Side-chain requirements of a minibinder against a Streptomyces anti-sigma factor antagonist

The target was an anti-sigma factor antagonist from Streptomyces, possibly a single domain of it, with the sequence: MGAMMRHPTYDIRERTVNDNTVIELSGELDLMASTELVACLDAVCEAVPSRLVLDLRRVTFLDCSGLALLCRIRNRLAGGRGQLLLVLDDTRHRRLLRLTGLSDTFDIVTDVATALTRTSPPGRSDTSADGGI

The starting binder was a 74-residue miniprotein: MEEKFIFKSPEDLREFLQELAELYAKKGKPGRLIFWLDGKEYIMDIDPESIKKLEEALEKSKNPIIIIDLIPVP

Predicted complex (target, then binder):
Amino acid sequence: MGAMMRHPTYDIRERTVNDNTVIELSGELDLMASTELVACLDAVCEAVPSRLVLDLRRVTFLDCSGLALLCRIRNRLAGGRGQLLLVLDDTRHRRLLRLTGLSDTFDIVTDVATALTRTSPPGRSDTSADGGI
Amino acid sequence: MEEKFIFKSPEDLREFLQELAELYAKKGKPGRLIFWLDGKEYIMDIDPESIKKLEEALEKSKNPIIIIDLIPVP
């Protein structure tokens, strides 16, 4: 009996760009995928130095379980532990976020380059934020 | 992991269920969800007929609180 590998219906890739952790999710974010990804994404959230970028552009299926996974990630980063950015360009998936009342709880951009370059505000130079105004 | 989706706008709930029904039809696999209405737990299939029955029940309730979660279907 050989090791019979099920073809996963999803994939995850992680990389670091400066202080940004970029997670690329692809395929079907259903109950199985979301359940299997919890431990990995919890660990990612613990290691985020400042910002997590979730690239969802290659996700082909997103249901309540996938949305709940996104909420879990936001909740683990809440309280100033880090910022969450979603890269999402699919109109149906953005509509799901709107209909569940989640559009305003996520910072959504349409490409990773925008997510990685959004940190150029006038009052924030290249230094990290401190308690000063 | 348990996140619940609470709907207070029947219109948003209807649109959400329609999107889910279309997604599961395209996937070609059945889906089911758990919902709580007036503190009671229900299980329904994600299909147009079941969704219509839920919508009719919601029209009879003045202040429904619907909490939705999904059940794994093999």

The site on the target combined a largely nonpolar helical surface (Cys64, Leu67, Leu96, Leu99 and Thr100) with a loop bearing Phe61, Leu62 and Asp63. It also included the basic Arg72, Arg92 and Arg95 and the acidic Glu28 and Asp30. The binder met it with its first helix, its first and fourth strands and nearby loops. All structures and outcomes here were computed predictions, and none was measured in the laboratory.

1. The first design combined Phe16Met/Leu20Arg in the binder's first helix, where Phe16 had rested on target Cys64, Leu96 and Thr100, and Leu20 on target Asp63. After these swaps, predicted affinity was lower, and the starting binder remained the current lead. The variant could not be placed reliably. Losing the ring or bringing a charge into the interface may have been responsible.

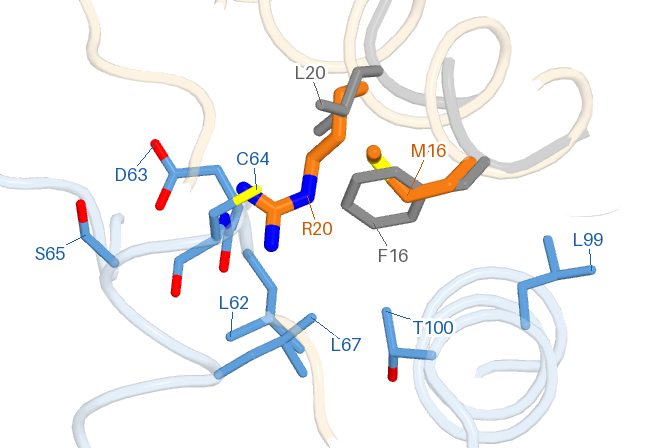
Phe16Met/Leu20Arg laid onto the earlier pose near target Asp63, Cys64 and Thr100, with old side chains gray, new ones orange and target residues blue. Throughout, dashed lines are the polar contacts of just the one model drawn; the text counts only contacts that most of the models share.

2. Leu23Gln replaced a leucine of the same helix that had touched target Phe61 and Arg92. Next to the current lead, this variant was predicted to bind better, and it took over. Gln23 stayed against Phe61 and added a hydrogen bond to the backbone of target Leu62, suggesting that an amide suited this loop. Elsewhere, binder Phe16 reached target Leu67, while binder Glu3 lost its hydrogen bond to target Asn75.

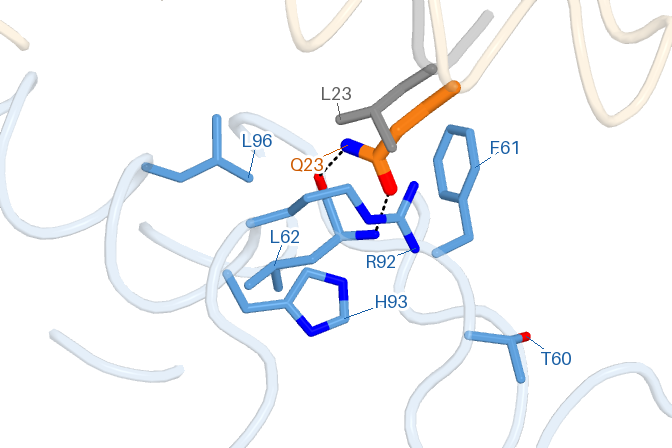
Leu23Gln beside target Phe61, Leu62, Arg92 and His93.

3. Asp12Gln/Phe16Tyr/Tyr24Asn altered three helix residues. Asp12 had touched target Leu99, Phe16 had covered the nonpolar surface, and Tyr24 had met target Phe61 and hydrogen-bonded to Asp63. The prediction was a severe impairment, and the design was dropped. No dependable pose emerged. Shortening Tyr24 or burying a hydroxyl at position 16 was a plausible cause, but neither was isolated.

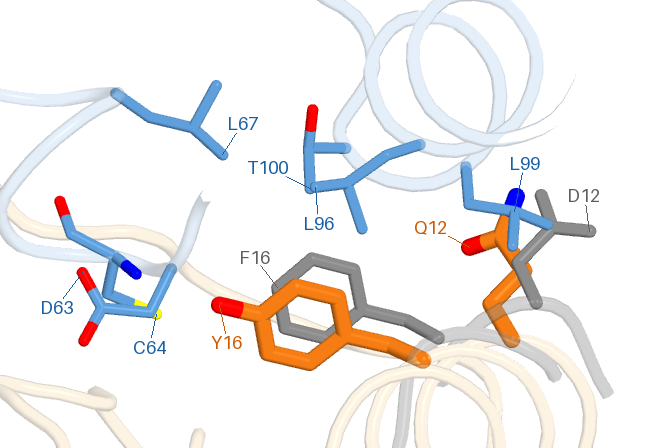
Phe16Tyr and Asp12Gln with target Cys64, Leu67, Leu96 and Leu99.

4. Leu20Ala/Lys27Gln changed the helix leucine lying against target Asp63 and a lysine that had touched target Phe61 and formed a salt bridge with Glu28. When these swaps entered the binder, predicted affinity fell steeply, so the current lead stood. The binding geometry was uncertain, although alanine would be expected to fill less space and glutamine to forfeit the charge pair.

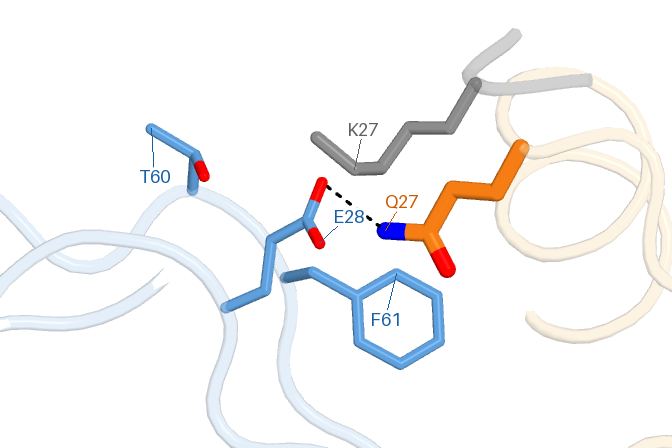
Lys27Gln near target Glu28, Thr60 and Phe61.

5. Glu19Ile removed a helix glutamate that had contacted target Arg92 and Leu96 and formed a salt bridge with Arg95. Introducing it improved predicted binding, and this design became the current lead. Ile19 lay against target Arg95 and Leu96, and binder Leu20 now reached Leu96 too. Nonpolar packing here was apparently worth more than the salt bridge.

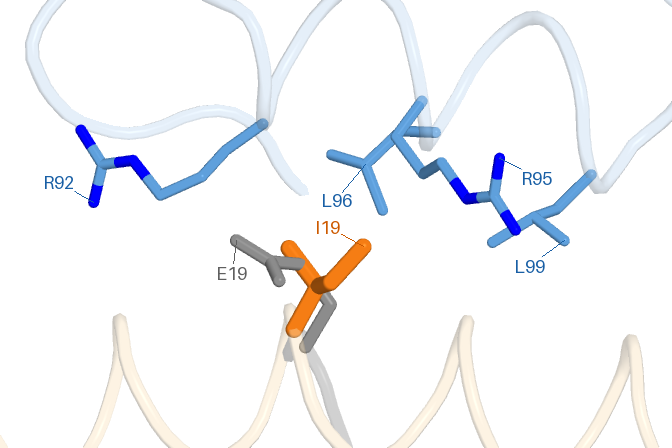
Glu19Ile among target Arg92, Arg95, Leu96 and Leu99.

6. Lys26Glu reversed a positive charge on the helix that had sat close to target Arg92. After the swap, computed affinity was about the same, and the current lead was kept. Glu26 formed a salt bridge with Arg92, and binder Lys27 reached target Thr60. The cost of shedding water may have offset the new attraction.

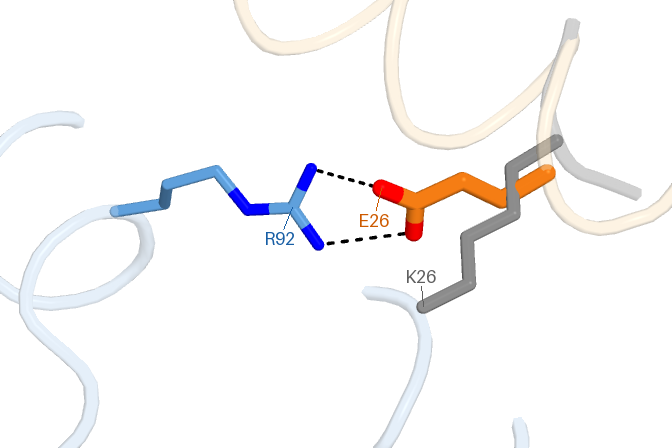
Lys26Glu and target Arg92.

7. Glu41Pro changed a residue of the binder's third strand that had no lasting contact with the target. Compared with the current lead, the variant was predicted to bind about equally well, and it was not retained. Pro41 likewise stayed clear of the target, which probably explained the indifference.

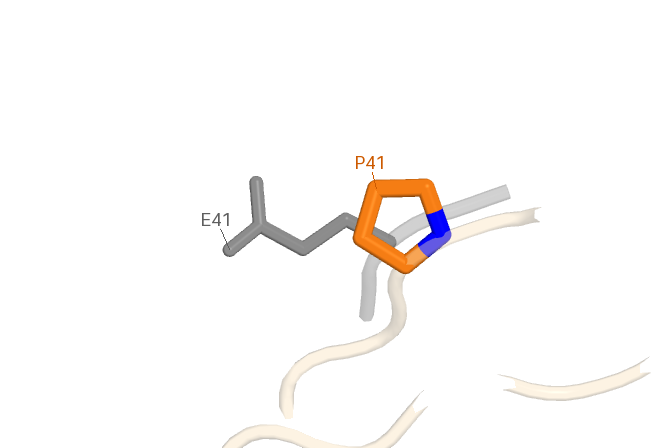
Glu41Pro, with no target residue close enough to be drawn.

8. Pro72Asp replaced a proline in the binder's terminal loop that had leaned on target Leu31. The predicted effect was negligible, leaving the current lead in place. Asp72 preserved that contact but approached the similarly charged target Asp63, a repulsion that seemed tolerable here.

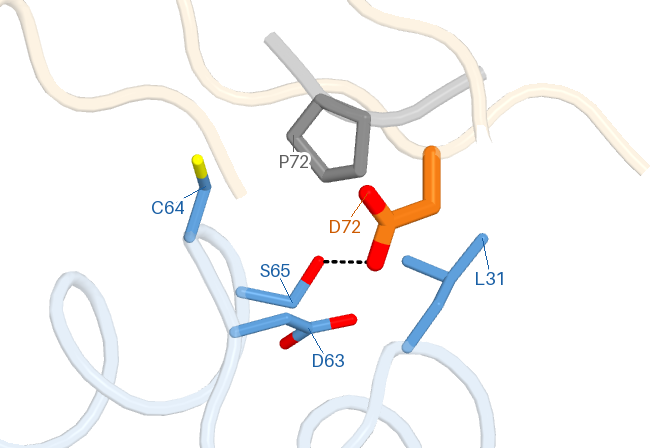
Pro72Asp near target Leu31 and Asp63.

9. Glu3Ser/Ile19Val/Gln23Asp shortened three side chains. Loop residue Glu3 had touched target Ala68, Ile19 had met target Arg95 and Leu96, and Gln23 had hydrogen-bonded to target His93 and the Leu62 backbone. With these swaps in the binder, modelled affinity fell sharply, and the design was discarded. Ser3 only grazed the target, and Val19 kept Leu96 alone. Asp23 still touched target Phe61 but exchanged both hydrogen bonds for a salt bridge with target Arg92, which apparently could not repay the combined losses.

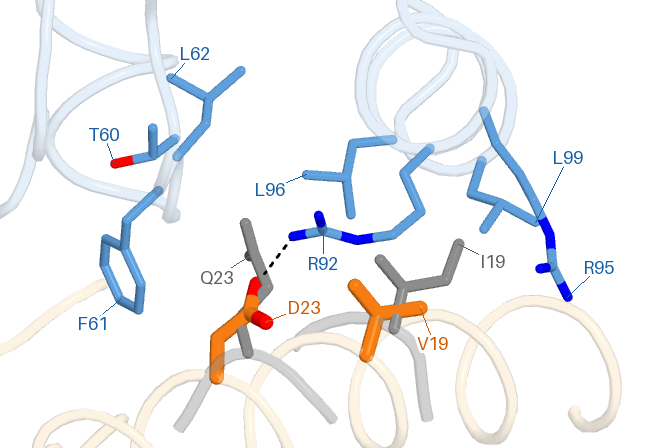
Gln23Asp and Ile19Val with target Phe61, Leu62, Arg92 and Leu96.

10. Phe16Val exchanged the helix ring that had spanned target Cys64, Leu67, Leu96, Leu99 and Thr100. Introducing it produced a large decline in predicted binding, so Phe16 stayed. Valine kept the last three contacts but lost Cys64 and Leu67, implying that the position needed enough reach to bridge the whole surface. Valine's weak helix propensity may also have contributed.

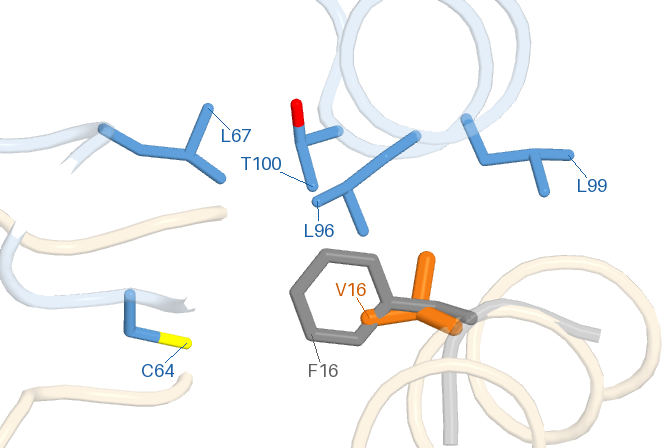
Phe16Val facing target Cys64, Leu67, Leu96, Leu99 and Thr100.

11. Ile19Trp enlarged the helix residue lying against target Arg95 and Leu96. After this swap, predicted affinity was far lower, and Ile19 was retained. No trustworthy pose was obtained, but the indole was plausibly too bulky for a space that accommodated isoleucine.

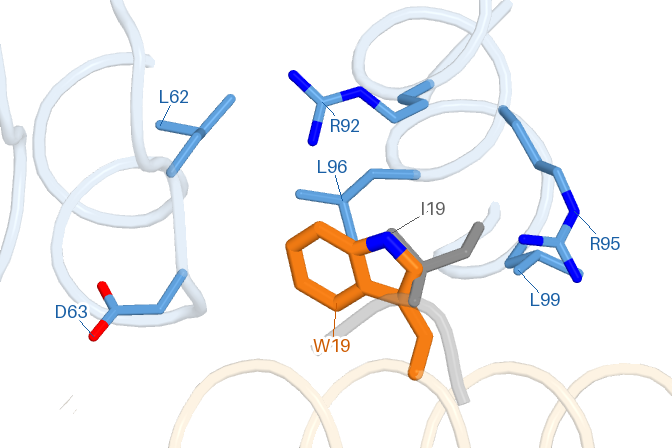
Ile19Trp near target Arg92, Arg95 and Leu96.

12. Phe16Trp enlarged the ring that had covered the target's nonpolar surface. Next to the current lead, the variant was expected to bind about as well, and it was not adopted. Trp16 kept the same partners and added a hydrogen bond to the backbone of target Leu96. Together with the valine result, this suggested that coverage mattered more than an extra polar contact.

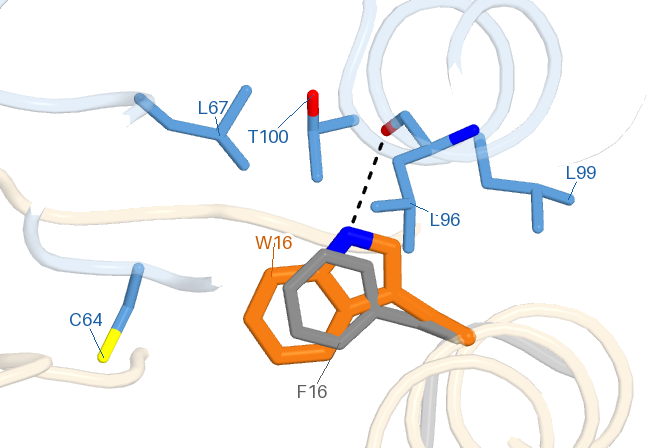
Phe16Trp with target Cys64, Leu67, Leu96, Leu99 and Thr100.

13. Lys27Phe replaced the helix lysine that had paired with target Glu28 and touched Phe61. The predicted result was a probable draw, and the current lead stood. Phe27 lay against target Glu28, Thr60 and Phe61, and binder Lys29 also met Phe61. The added packing may have balanced the lost salt bridge.

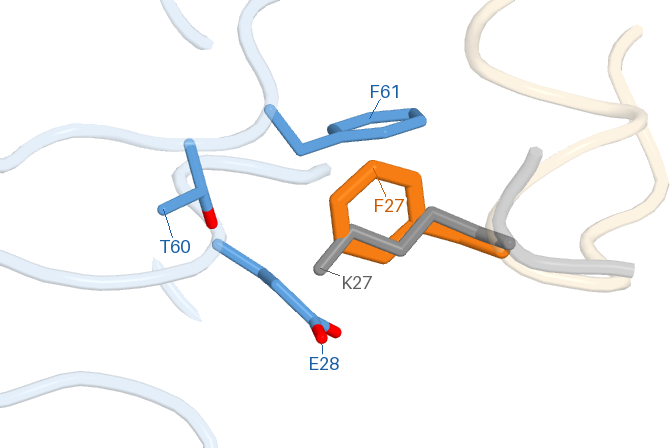
Lys27Phe beside target Glu28, Thr60 and Phe61.

14. Pro74Lys changed the binder's last residue, which had made no persistent contact. When lysine was put there, computed affinity held, and the swap was set aside. Lys74 found no stable partner either, so its charge presumably mattered little.

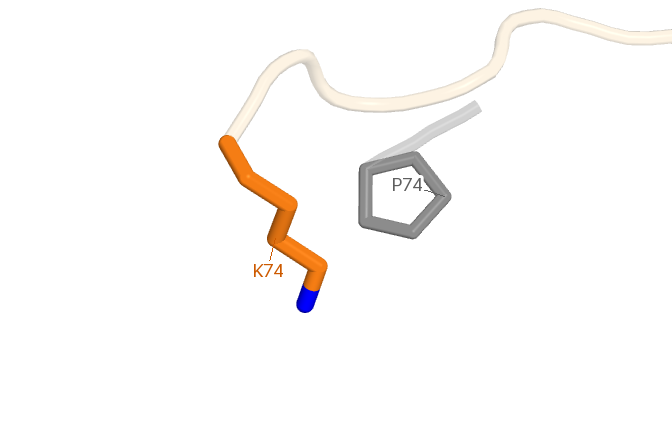
Pro74Lys, with the old binder laid onto the new pose and no target residue near enough to be drawn.

15. Phe5Ile/Ala21Leu/Leu70Met involved both interface strands and the helix. Phe5 had touched target Cys64, Leu67, Thr100 and Leu102, Ala21 had no regular partner, and Leu70 had met only target Cys64. Introducing the three improved predicted binding, and all were carried forward. Ile5 gave up Leu102 and Leu21 stayed off the interface, while Met70 extended across target Leu31, Asp63, Cys64 and Ser65. Binder Glu3 also gained a salt bridge with target Arg72. Methionine's flexible reach offered one explanation, although no swap was tested alone.

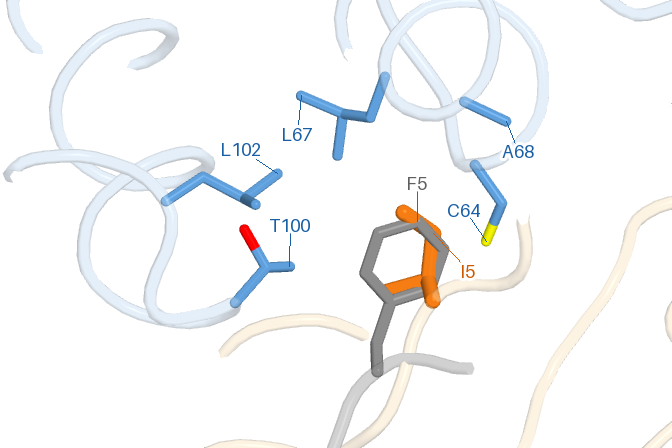
Phe5Ile among target Cys64, Leu67, Thr100 and Leu102.

16. Asp12Asn/Lys26Glu neutralized the helix aspartate touching target Leu99 and again reversed the charge near target Arg92. After these swaps, predicted affinity was higher, and the design became the current lead. Asn12 kept Leu99, Glu26 paired with Arg92, and binder Lys27 gained a hydrogen bond to target Thr60. Because Lys26Glu alone had made little difference earlier, removing a charge beside Leu99 may have helped, but the changed background left the credit uncertain.

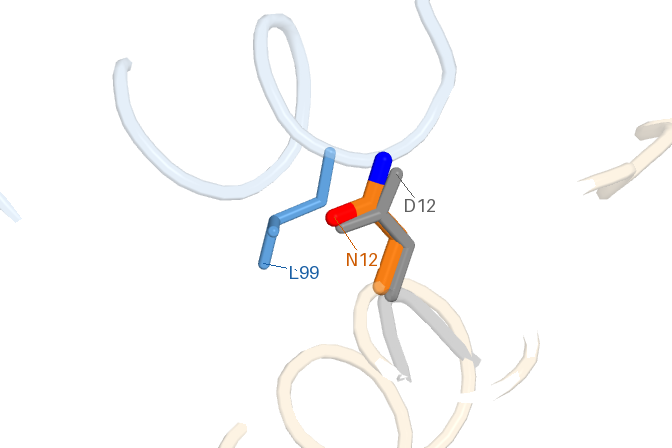
Asp12Asn beside target Leu99.

17. Leu20Met/Leu33Met/Met70Val altered the helix and the second and fourth strands. Leu20 had touched target Asp63, Leu33 had only brushed target Cys64, and Met70 had covered target Asp63, Cys64 and Ser65. Against the current lead, the variant was predicted to bind far worse and was rejected. Met20 added target Leu96, but Met33 had no stable contact and Val70 kept only Cys64. Binder Glu3 also lost its salt bridge to target Arg72. The shorter reach at position 70 was a plausible, though unisolated, cause.

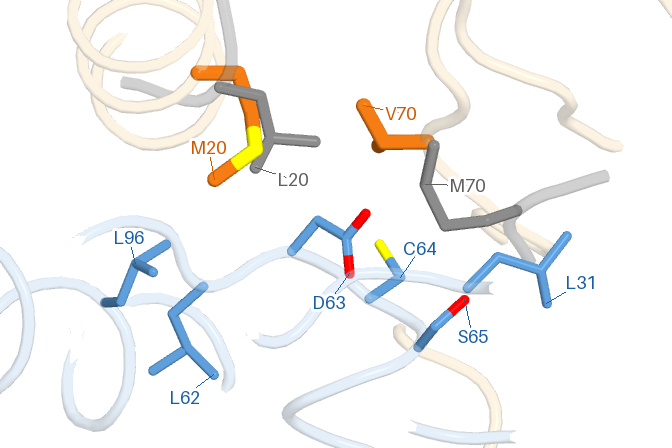
Met70Val and Leu20Met with target Asp63, Cys64, Ser65 and Leu96.

Design 16 was the best overall and was predicted to bind far better than the start, with a confidently modelled interface. It carried Phe5Ile/Asp12Asn/Glu19Ile/Ala21Leu/Leu23Gln/Lys26Glu/Leu70Met, giving the sequence: MEEKIIFKSPENLREFLQILLEQYAEKGKPGRLIFWLDGKEYIMDIDPESIKKLEEALEKSKNPIIIIDMIPVP

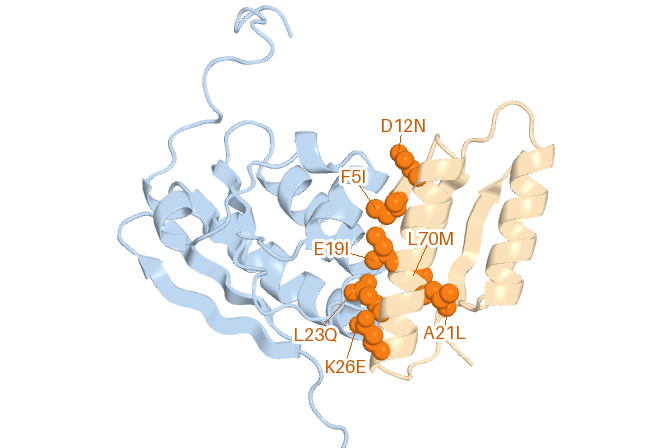
The final complex, with the target pale blue, the binder pale orange and the side chains that differ from the start as orange spheres.

The predictions favored a binder that covered the target's nonpolar surface with side chains of suitable size. Binder position 16 called for a large aromatic, either phenylalanine or tryptophan, and position 19 for a medium-sized hydrophobe such as isoleucine against target Leu96. At position 23, glutamine was preferred to leucine, probably because it could hydrogen-bond to the target's Leu62 backbone while still touching Phe61.

Support for binder Ile5, Asn12, Glu26 and Met70, and for keeping Leu20 and Tyr24 against target Asp63, came only from combined swaps. Binder position 27 accepted lysine or phenylalanine, and positions 41, 72 and 74 were indifferent to the swaps tried. The predictions argued against a small residue at position 16 and a very bulky one at 19, and less directly against shortening positions 20, 23, 24 or 70. They also gave no reason to sacrifice packing or hydrogen bonds for a salt bridge to target Arg92.